# Designing a minibinder against the transcriptional regulator Xre

The starting design is an 85-residue minibinder with three helices and two strands, modelled against the helical C-terminal region of the HTH-type transcriptional regulator Xre. Every structure and binding outcome here comes from computer prediction, not from measurement.

Target sequence: MYEIFSKLLQEHGITPYKVSKETGVSQSTLSDWKRGVSTPKQDKLQKIADYFGVTLEYLMTGEEKEADRYYINDETAQVAQEIFENKELRALFDVQRGMSAEDLQALHGMALALKRKERGGNDDTGC

Starting binder: SPEEEARLRILEQIADTVIEILEDRLKREGEGSELKLEKKGGEVTMSIKTILRIIRILKENMYSNSYAADLLQDMLTLVIMELAQ

Predicted complex (target, then binder):
Amino acid sequence: MYEIFSKLLQEHGITPYKVSKETGVSQSTLSDWKRGVSTPKQDKLQKIADYFGVTLEYLMTGEEKEADRYYINDETAQVAQEIFENKELRALFDVQRGMSAEDLQALHGMALALKRKERGGNDDTGC
Amino acid sequence: SPEEEARLRILEQIADTVIEILEDRLKREGEGSELKLEKKGGEVTMSIKTILRIIRILKENMYSNSYAADLLQDMLTLVIMELAQ
């Protein structure tokens, strides 16, 4: 749990002092947390999660909800939002289960054949 | 998991291949070119430029975001089926 917070500090290039100042969570609370003496209460953890722009669940477990994993940068967030807000596009996507490696190899073979058609016209060989 | 890693490697190869196809088509047909992405019960028409943007962003995030990989798989499947027609 503290390991996740430490990772976020490093990723954002900030100190626990800055987090304490911006969230109102005391420095002693963060120090006790680092030492393993106690864990901040949920309301304080929520403030820290909000500060970093992550969910409470991520802060506590290191596991993100699938929807939250899109938003690595502004451009990615915009594309993810466009997909989820486009009712027609969202209805076309069936993300229930991934394809097997065998199925993906077949799909890749189709893509390679289409590439040869687009580039070569009459190229019968791709091997 | 070894199975997921193998899936992602193949998926990345598919994405690279489809990007090449779409870039070639965009170059020949111009930036106004569109594809009709369709599946049972629905269809969406999108420009090839927009499709390329979506595929590239999902590909950049596919190893760090499993949902991005799943969306990439669905997008590539739809595009490949349309191109095969």

Binder helix 1 runs along the target's last helix, from Ala101 to Arg119, with mostly nonpolar contacts at one end and salt bridges at the other. Helix 3 covers the target loop from Phe93 to Met99. The strands rest near target Leu89 and Leu92, while helix 2 faces the target helix carrying Glu75, Val79 and Glu82.

Each round mutates the template, the best binder so far. Mutations carry forward only when the variant ranks better.

## Helix 1, the strands and the Phe93 patch

Round 1. How does Arg28Glu/Val44Ile compare with the starting design?

Prediction: It ranks worse and cannot be placed reliably on the target. In the template, binder Arg28 forms a salt bridge with target Glu118, which a glutamate would probably repel. Binder Val44 fits against target Glu88, Leu89 and Leu92, where isoleucine needs more room. Either change could be responsible.

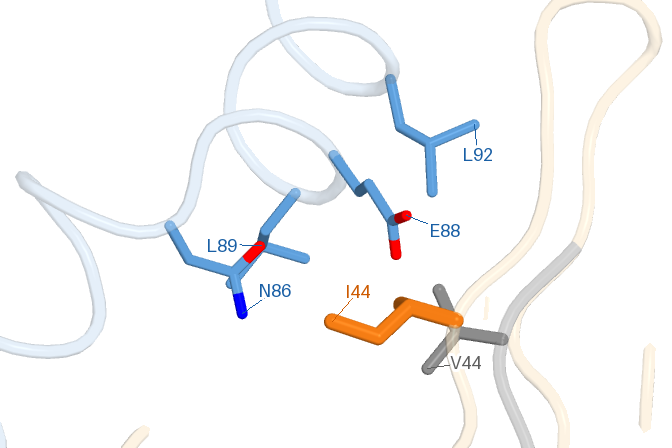
Val44Ile near target Glu88, Leu89 and Leu92, with the old side chain gray, the new one orange and target residues blue. Here and below, any dashes link polar atoms that lie close in one sampled model; the text counts only contacts that most of the models share.

Round 2. What is the effect of Arg7Asp/Ile14Phe?

Prediction: The predicted effect is negative, and the binding pose is uncertain. Both original helix 1 residues touch target Leu104, and Ile14 also reaches target Leu107 and His108. Aspartate may be too short and polar to cover a leucine, or phenylalanine too bulky.

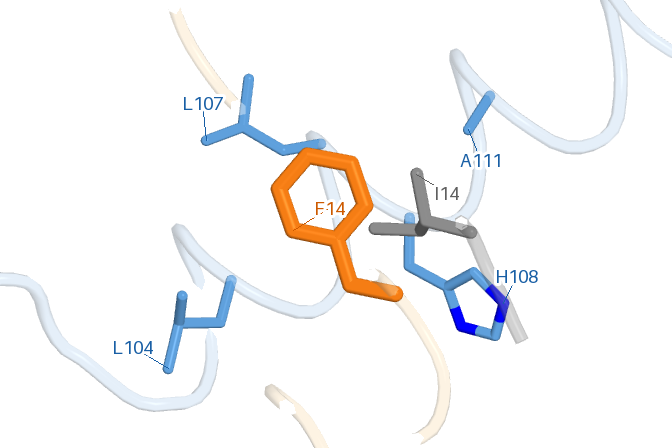
Ile14Phe beside target Leu104, Leu107, His108 and Ala111.

Round 3. What happens with Ile14Phe/Glu38Asp?

Prediction: The pair is predicted to be neutral. The new ring keeps target Leu107 and His108 and trades Leu104 for Ala111, while binder position 38 loses a marginal contact with target Leu92. Since phenylalanine fits here, Arg7Asp is the likelier cause of the previous result.

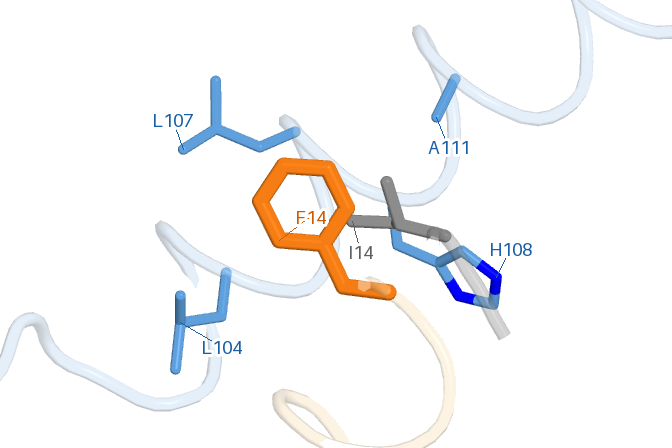
Ile14Phe with target Leu104, Leu107, His108 and Ala111.

Round 4. Where does Arg7His/Met75Gly rank?

Prediction: It scores below the template, with no dependable pose. Histidine lacks the reach of the arginine lying against target Leu104. Glycine removes the side chain that meets target Phe93 and may also destabilize helix 3.

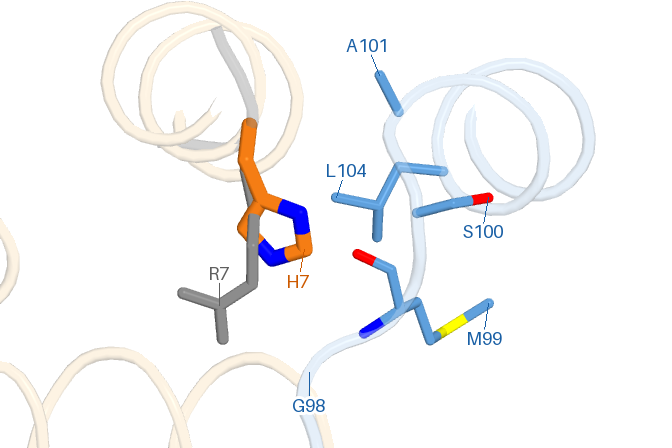
Arg7His, overlaid on the template's pose, near target Met99, Ala101 and Leu104.

Round 5. How does helix 3 respond to Leu71Met/Met75Ile?

Prediction: The variant ranks about level with the template. Both positions touch target Phe93 before and after, which suggests that this aromatic patch accepts more than one hydrophobic shape.

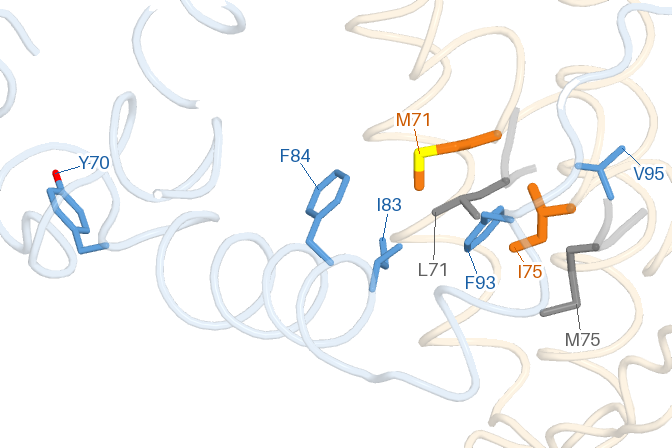
Leu71Met/Met75Ile among target Ile83, Phe84, Phe93 and Val95.

Round 6. What does Glu20Arg/Glu43Asp do?

Prediction: Predicted affinity decreases, and the complex is no longer modelled with confidence. Binder Glu20 pairs with target Lys115 and Arg119, so arginine would put a positive charge beside positive charges. That is the likelier problem, as binder Glu43 only grazes target Glu88 and Leu92.

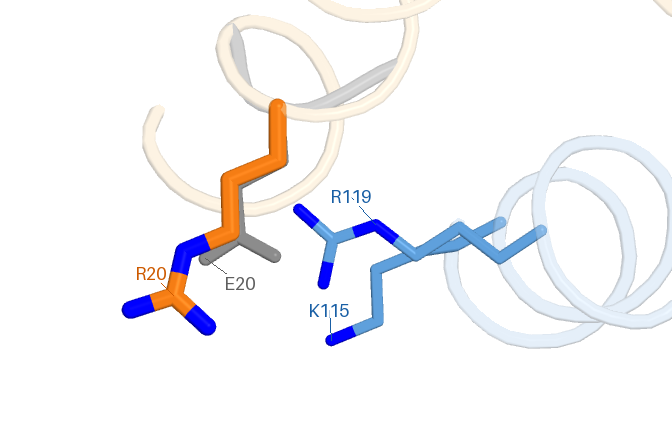
Glu20Arg, overlaid on the template's pose, beside target Lys115 and Arg119.

## Helix 3 and the region around target Val95 and Glu75

Round 7. How does Ile14Thr/Tyr67Phe fare?

Prediction: It scores above the template and replaces it. The smaller Thr14 keeps target Leu107 and His108 but releases Leu104. Binder Phe67 touches target Tyr70 and Val95, as tyrosine did. Nearby, binder Leu71 gains target Ala80 and Phe84, and binder Asn61 hydrogen-bonds to target Asn73. Losing the hydroxyl may allow closer packing, but the two mutations' effects cannot be separated.

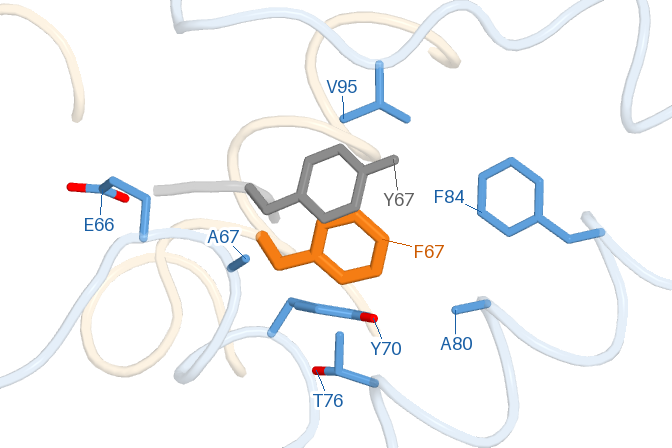
Tyr67Phe among target Tyr70, Ala80, Phe84 and Val95.

Round 8. What follows from Gly42Val/Phe67Tyr?

Prediction: Predicted affinity is essentially unchanged. On strand 2, valine reaches target Glu88, Ala91 and Leu92, where glycine hardly made contact. The restored tyrosine keeps target Tyr70 but misses Val95, and binder Leu71 leaves target Ala80. Gains and losses may cancel, or either ring may serve at position 67.

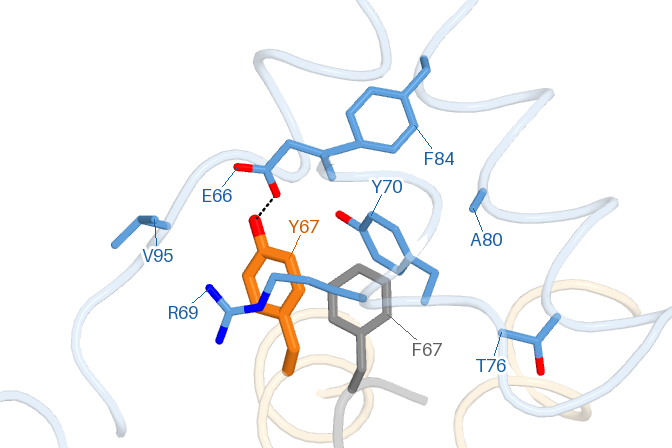
Phe67Tyr near target Tyr70, Phe84 and Val95.

Round 9. What is the result of Glu60Asp/Phe67Met?

Prediction: The pair is predicted to be deleterious. Methionine touches target Arg69 instead of Tyr70 and Val95, and binder Leu71 loses target Ala80 and Phe84. Aspartate withdraws a negative charge from beside target Glu75, which should do little harm, so the missing ring is the stronger suspect.

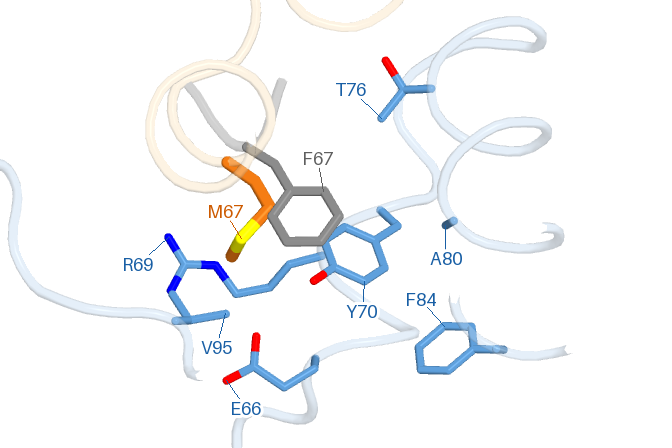
Phe67Met near target Arg69, Tyr70 and Val95.

Round 10. What does Asp70Leu do on its own?

Prediction: Predicted affinity increases, and the variant becomes the template. Leucine keeps the aspartate's contact with target Val95 and adds Arg97. This single mutation earns the credit, probably because a nonpolar side chain suits valine and the hydrocarbon stem of arginine better than a carboxylate does.

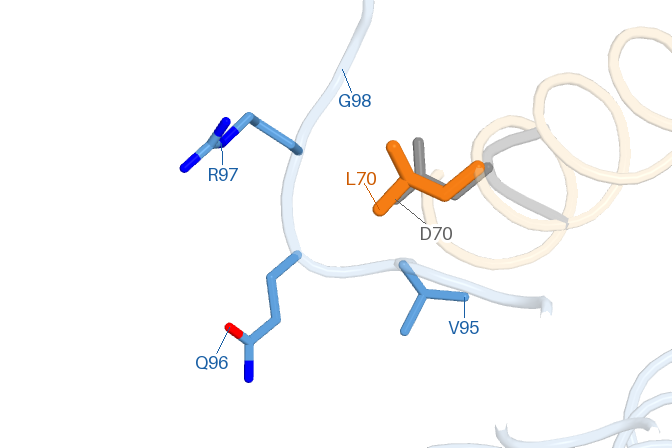
Asp70Leu beside target Val95 and Arg97.

Round 11. How does Glu3Tyr/Glu60Lys compare?

Prediction: It ranks better and is carried forward. Binder Glu3 had no stable partner, whereas tyrosine rests against target Ala101 and hydrogen-bonds to its backbone. On helix 2, Lys60 turns a like-charge encounter with target Glu75 into a salt bridge, and binder Asn61 also bonds to Glu75. Both mutations plausibly help.

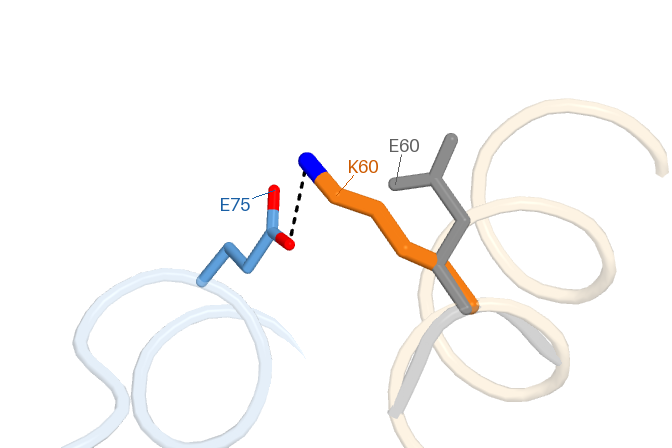
Glu60Lys beside target Glu75, with the earlier binder overlaid on the new pose.

Round 12. What is the effect of Ile57Leu/Phe67Leu?

Prediction: The predicted effect is strongly negative, and the binder shifts on the target. In this template, binder Phe67 sits against target Phe84 and Val95, but leucine meets target Tyr70 and Ile72 instead. Binder Leu57 keeps target Val79 and loses Glu75. Both replacements are hydrophobic, so shape appears to matter here.

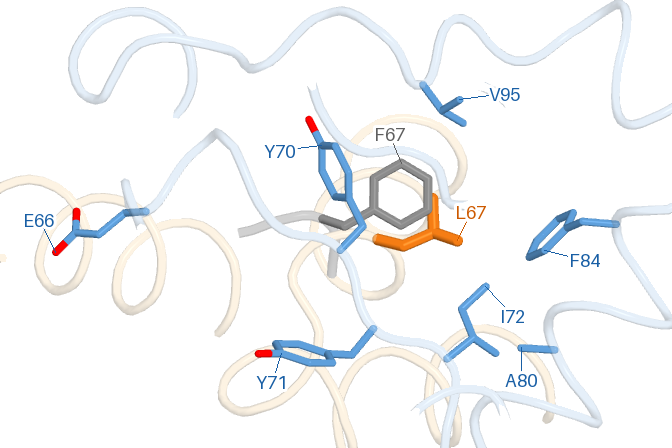
Phe67Leu among target Tyr70, Ile72, Phe84 and Val95.

## The Met99 loop and the surrounding helices

Round 13. How does Gly42Phe/Thr50Glu/Gln73Glu/Thr77Ile rank?

Prediction: The variant scores above the template and takes its place. Isoleucine turns a glancing contact with target Met99 and Leu107 into hydrophobic packing, and binder Phe42 reaches target Ala91. Binder Glu73 keeps the hydrogen bond to the target's Met99 backbone but loses the one to Arg97, while binder Glu50 sits near the like-charged target Glu82. The added nonpolar contact may outweigh these costs, though no mutation is isolated.

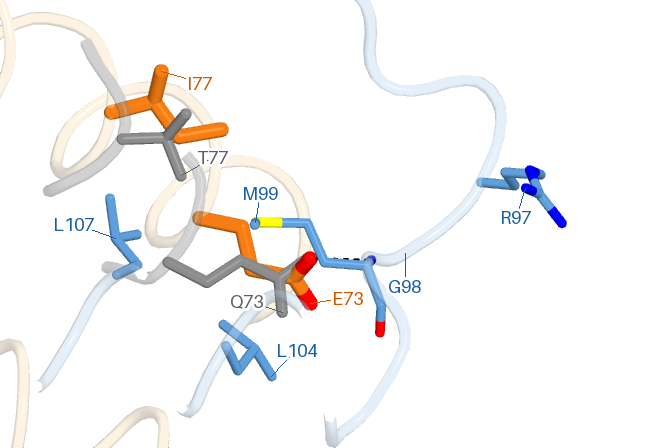
Gln73Glu/Thr77Ile beside target Arg97, Gly98, Met99 and Leu107.

Round 14. What happens with Arg7Lys/Ile21Glu/Phe42Lys/Ile80Lys?

Prediction: It ranks far worse, and no reliable pose emerges. Charges replace the binder's hydrophobic contacts with target Leu114 (Ile21), Ala91 (Phe42) and Leu107, Met110, Ala111 and Leu114 (Ile80). Burying them is probably costly. Lysine may also fail to reproduce the hydrogen bond from binder Arg7 to the target's Met99 backbone.

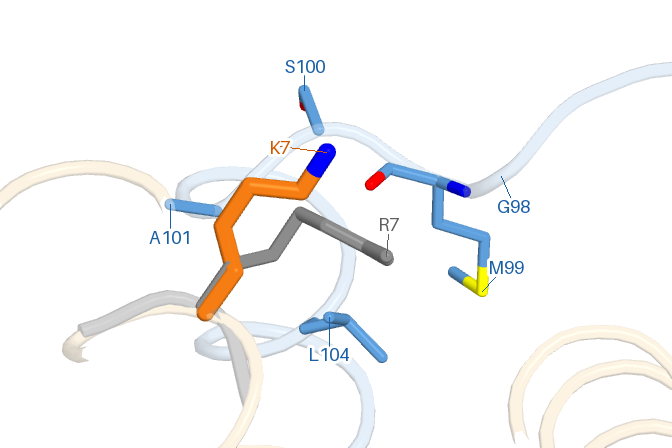
Arg7Lys, overlaid on the template's pose, near target Met99, Ser100, Ala101 and Leu104.

Round 15. Where does Arg25Lys/Glu73Gln stand?

Prediction: It scores about the same as the template. Lysine loses the arginine's salt bridge with target Glu118, while glutamine regains the hydrogen bond to the target's Arg97 backbone. These changes may offset each other, or both may be minor.

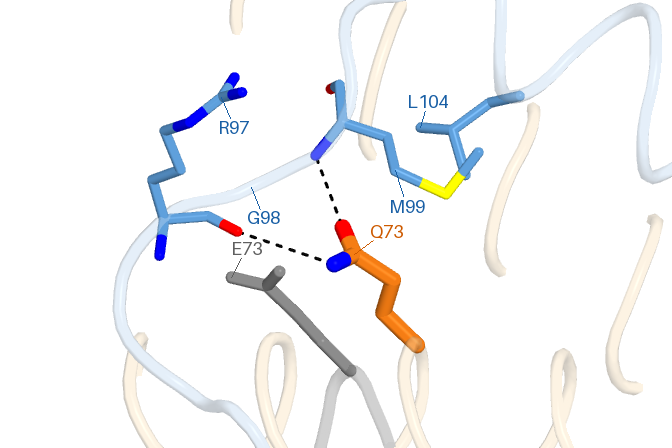
Glu73Gln beside target Arg97, Gly98 and Met99.

Round 16. How does Ile57Met/Phe67Val fare?

Prediction: Predicted affinity decreases sharply. Binder Phe67 spans target Ala80, Phe84 and Val95, whereas valine, probably too short, holds none of them. Methionine keeps target Val79 but loses Glu75. As in round 12, both positions change together, so the blame cannot be divided.

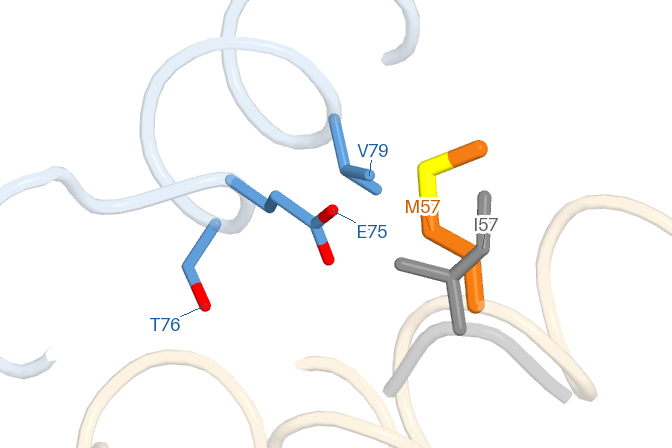
Ile57Met near target Glu75, Thr76 and Val79.

Round 17. What does Ile10Ser/Ile80Ser do?

Prediction: The variant scores below the template. Binder Ser10 still touches target Leu104, but Ser80 only brushes the patch of target Leu107, Met110 and Leu114 that isoleucine covered. Binder Ile77 also loses target Leu107. A small polar residue probably leaves this hydrophobic surface underfilled.

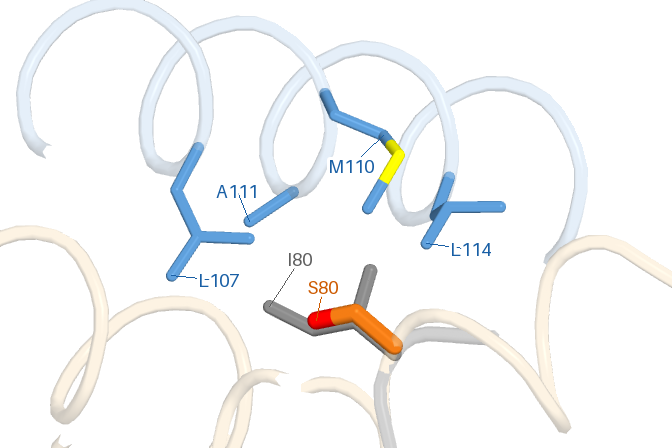
Ile80Ser facing target Leu107, Met110, Ala111 and Leu114.

Round 18. What is the effect of Ala68Asp?

Prediction: The mutation is predicted to be deleterious. Aspartate keeps the alanine's contact with target Thr76 and even adds a hydrogen bond, while binder Leu71 trades target Ala80 for Ile83. The new bond may not repay the cost of partly burying a charge.

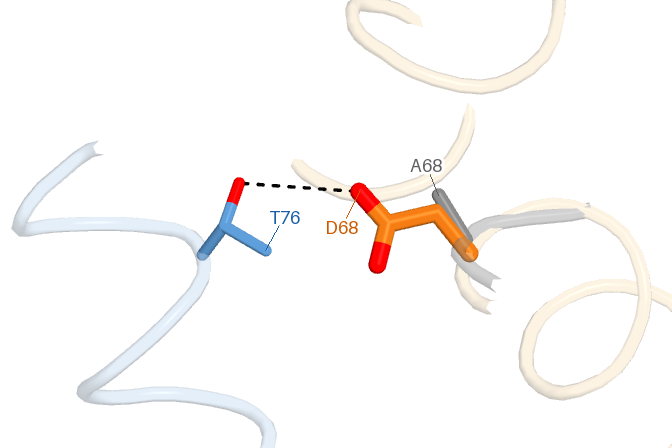
Ala68Asp beside target Thr76, with the earlier binder overlaid on the new pose.

Round 19. How does Glu43Phe compare?

Prediction: It is predicted to be neutral. Like the glutamate, the ring only skims target Glu88 and Leu92. Extra hydrophobic bulk seems to add little at this peripheral strand position.

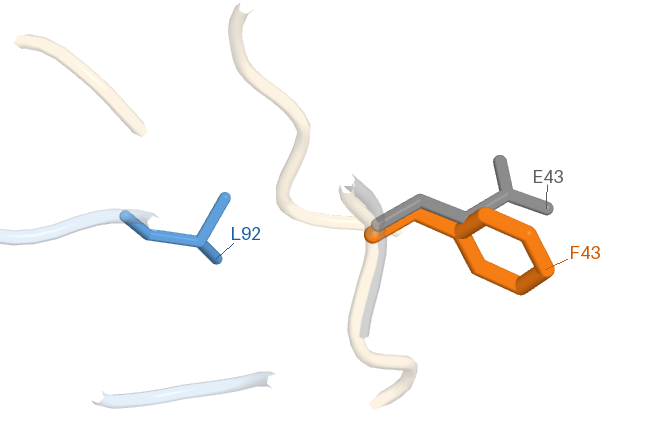
Glu43Phe near target Leu92.

## The whole interface

The best design is the round 13 variant, which ranks far better than the start and has a confidently predicted interface. It carries Glu3Tyr/Ile14Thr/Gly42Phe/Thr50Glu/Glu60Lys/Tyr67Phe/Asp70Leu/Gln73Glu/Thr77Ile.

Final binder: SPYEEARLRILEQTADTVIEILEDRLKREGEGSELKLEKKGFEVTMSIKEILRIIRILKKNMYSNSFAALLLEDMLILVIMELAQ

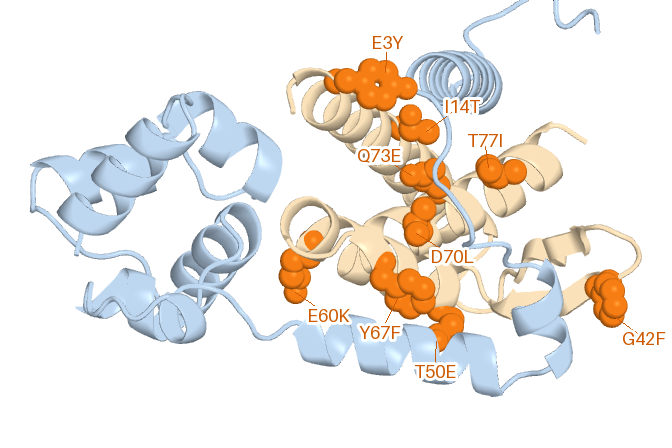
The final complex, with the target pale blue, the binder pale orange and side chains that differ from the start as orange spheres.

The predictions favor a hydrophobic centre on binder helix 3. That means an aromatic ring at 67 for target Phe84 and Val95, leucine at 70 for Val95 and Arg97, nonpolar residues at 71 and 75 for Phe93, and isoleucines at 77 and 80 for Met99, Leu107 and Leu114. Binder Ile21 and Ile57 extend this packing, while positions 14 and 43 tolerate some variation.

Around the rim, they favor complementary charges: binder Glu20 toward target Lys115 and Arg119, Arg28 toward Glu118, and Lys60 toward Glu75. Binder Tyr3 and Arg7 add hydrogen bonds to the target backbone at Ala101 and Met99.

The predictions disfavor aspartate at 68 and, on evidence from combined mutations, replacing Arg7, losing the ring at 67, reversing the charge at 20 or 28, and placing polar or charged side chains at 80.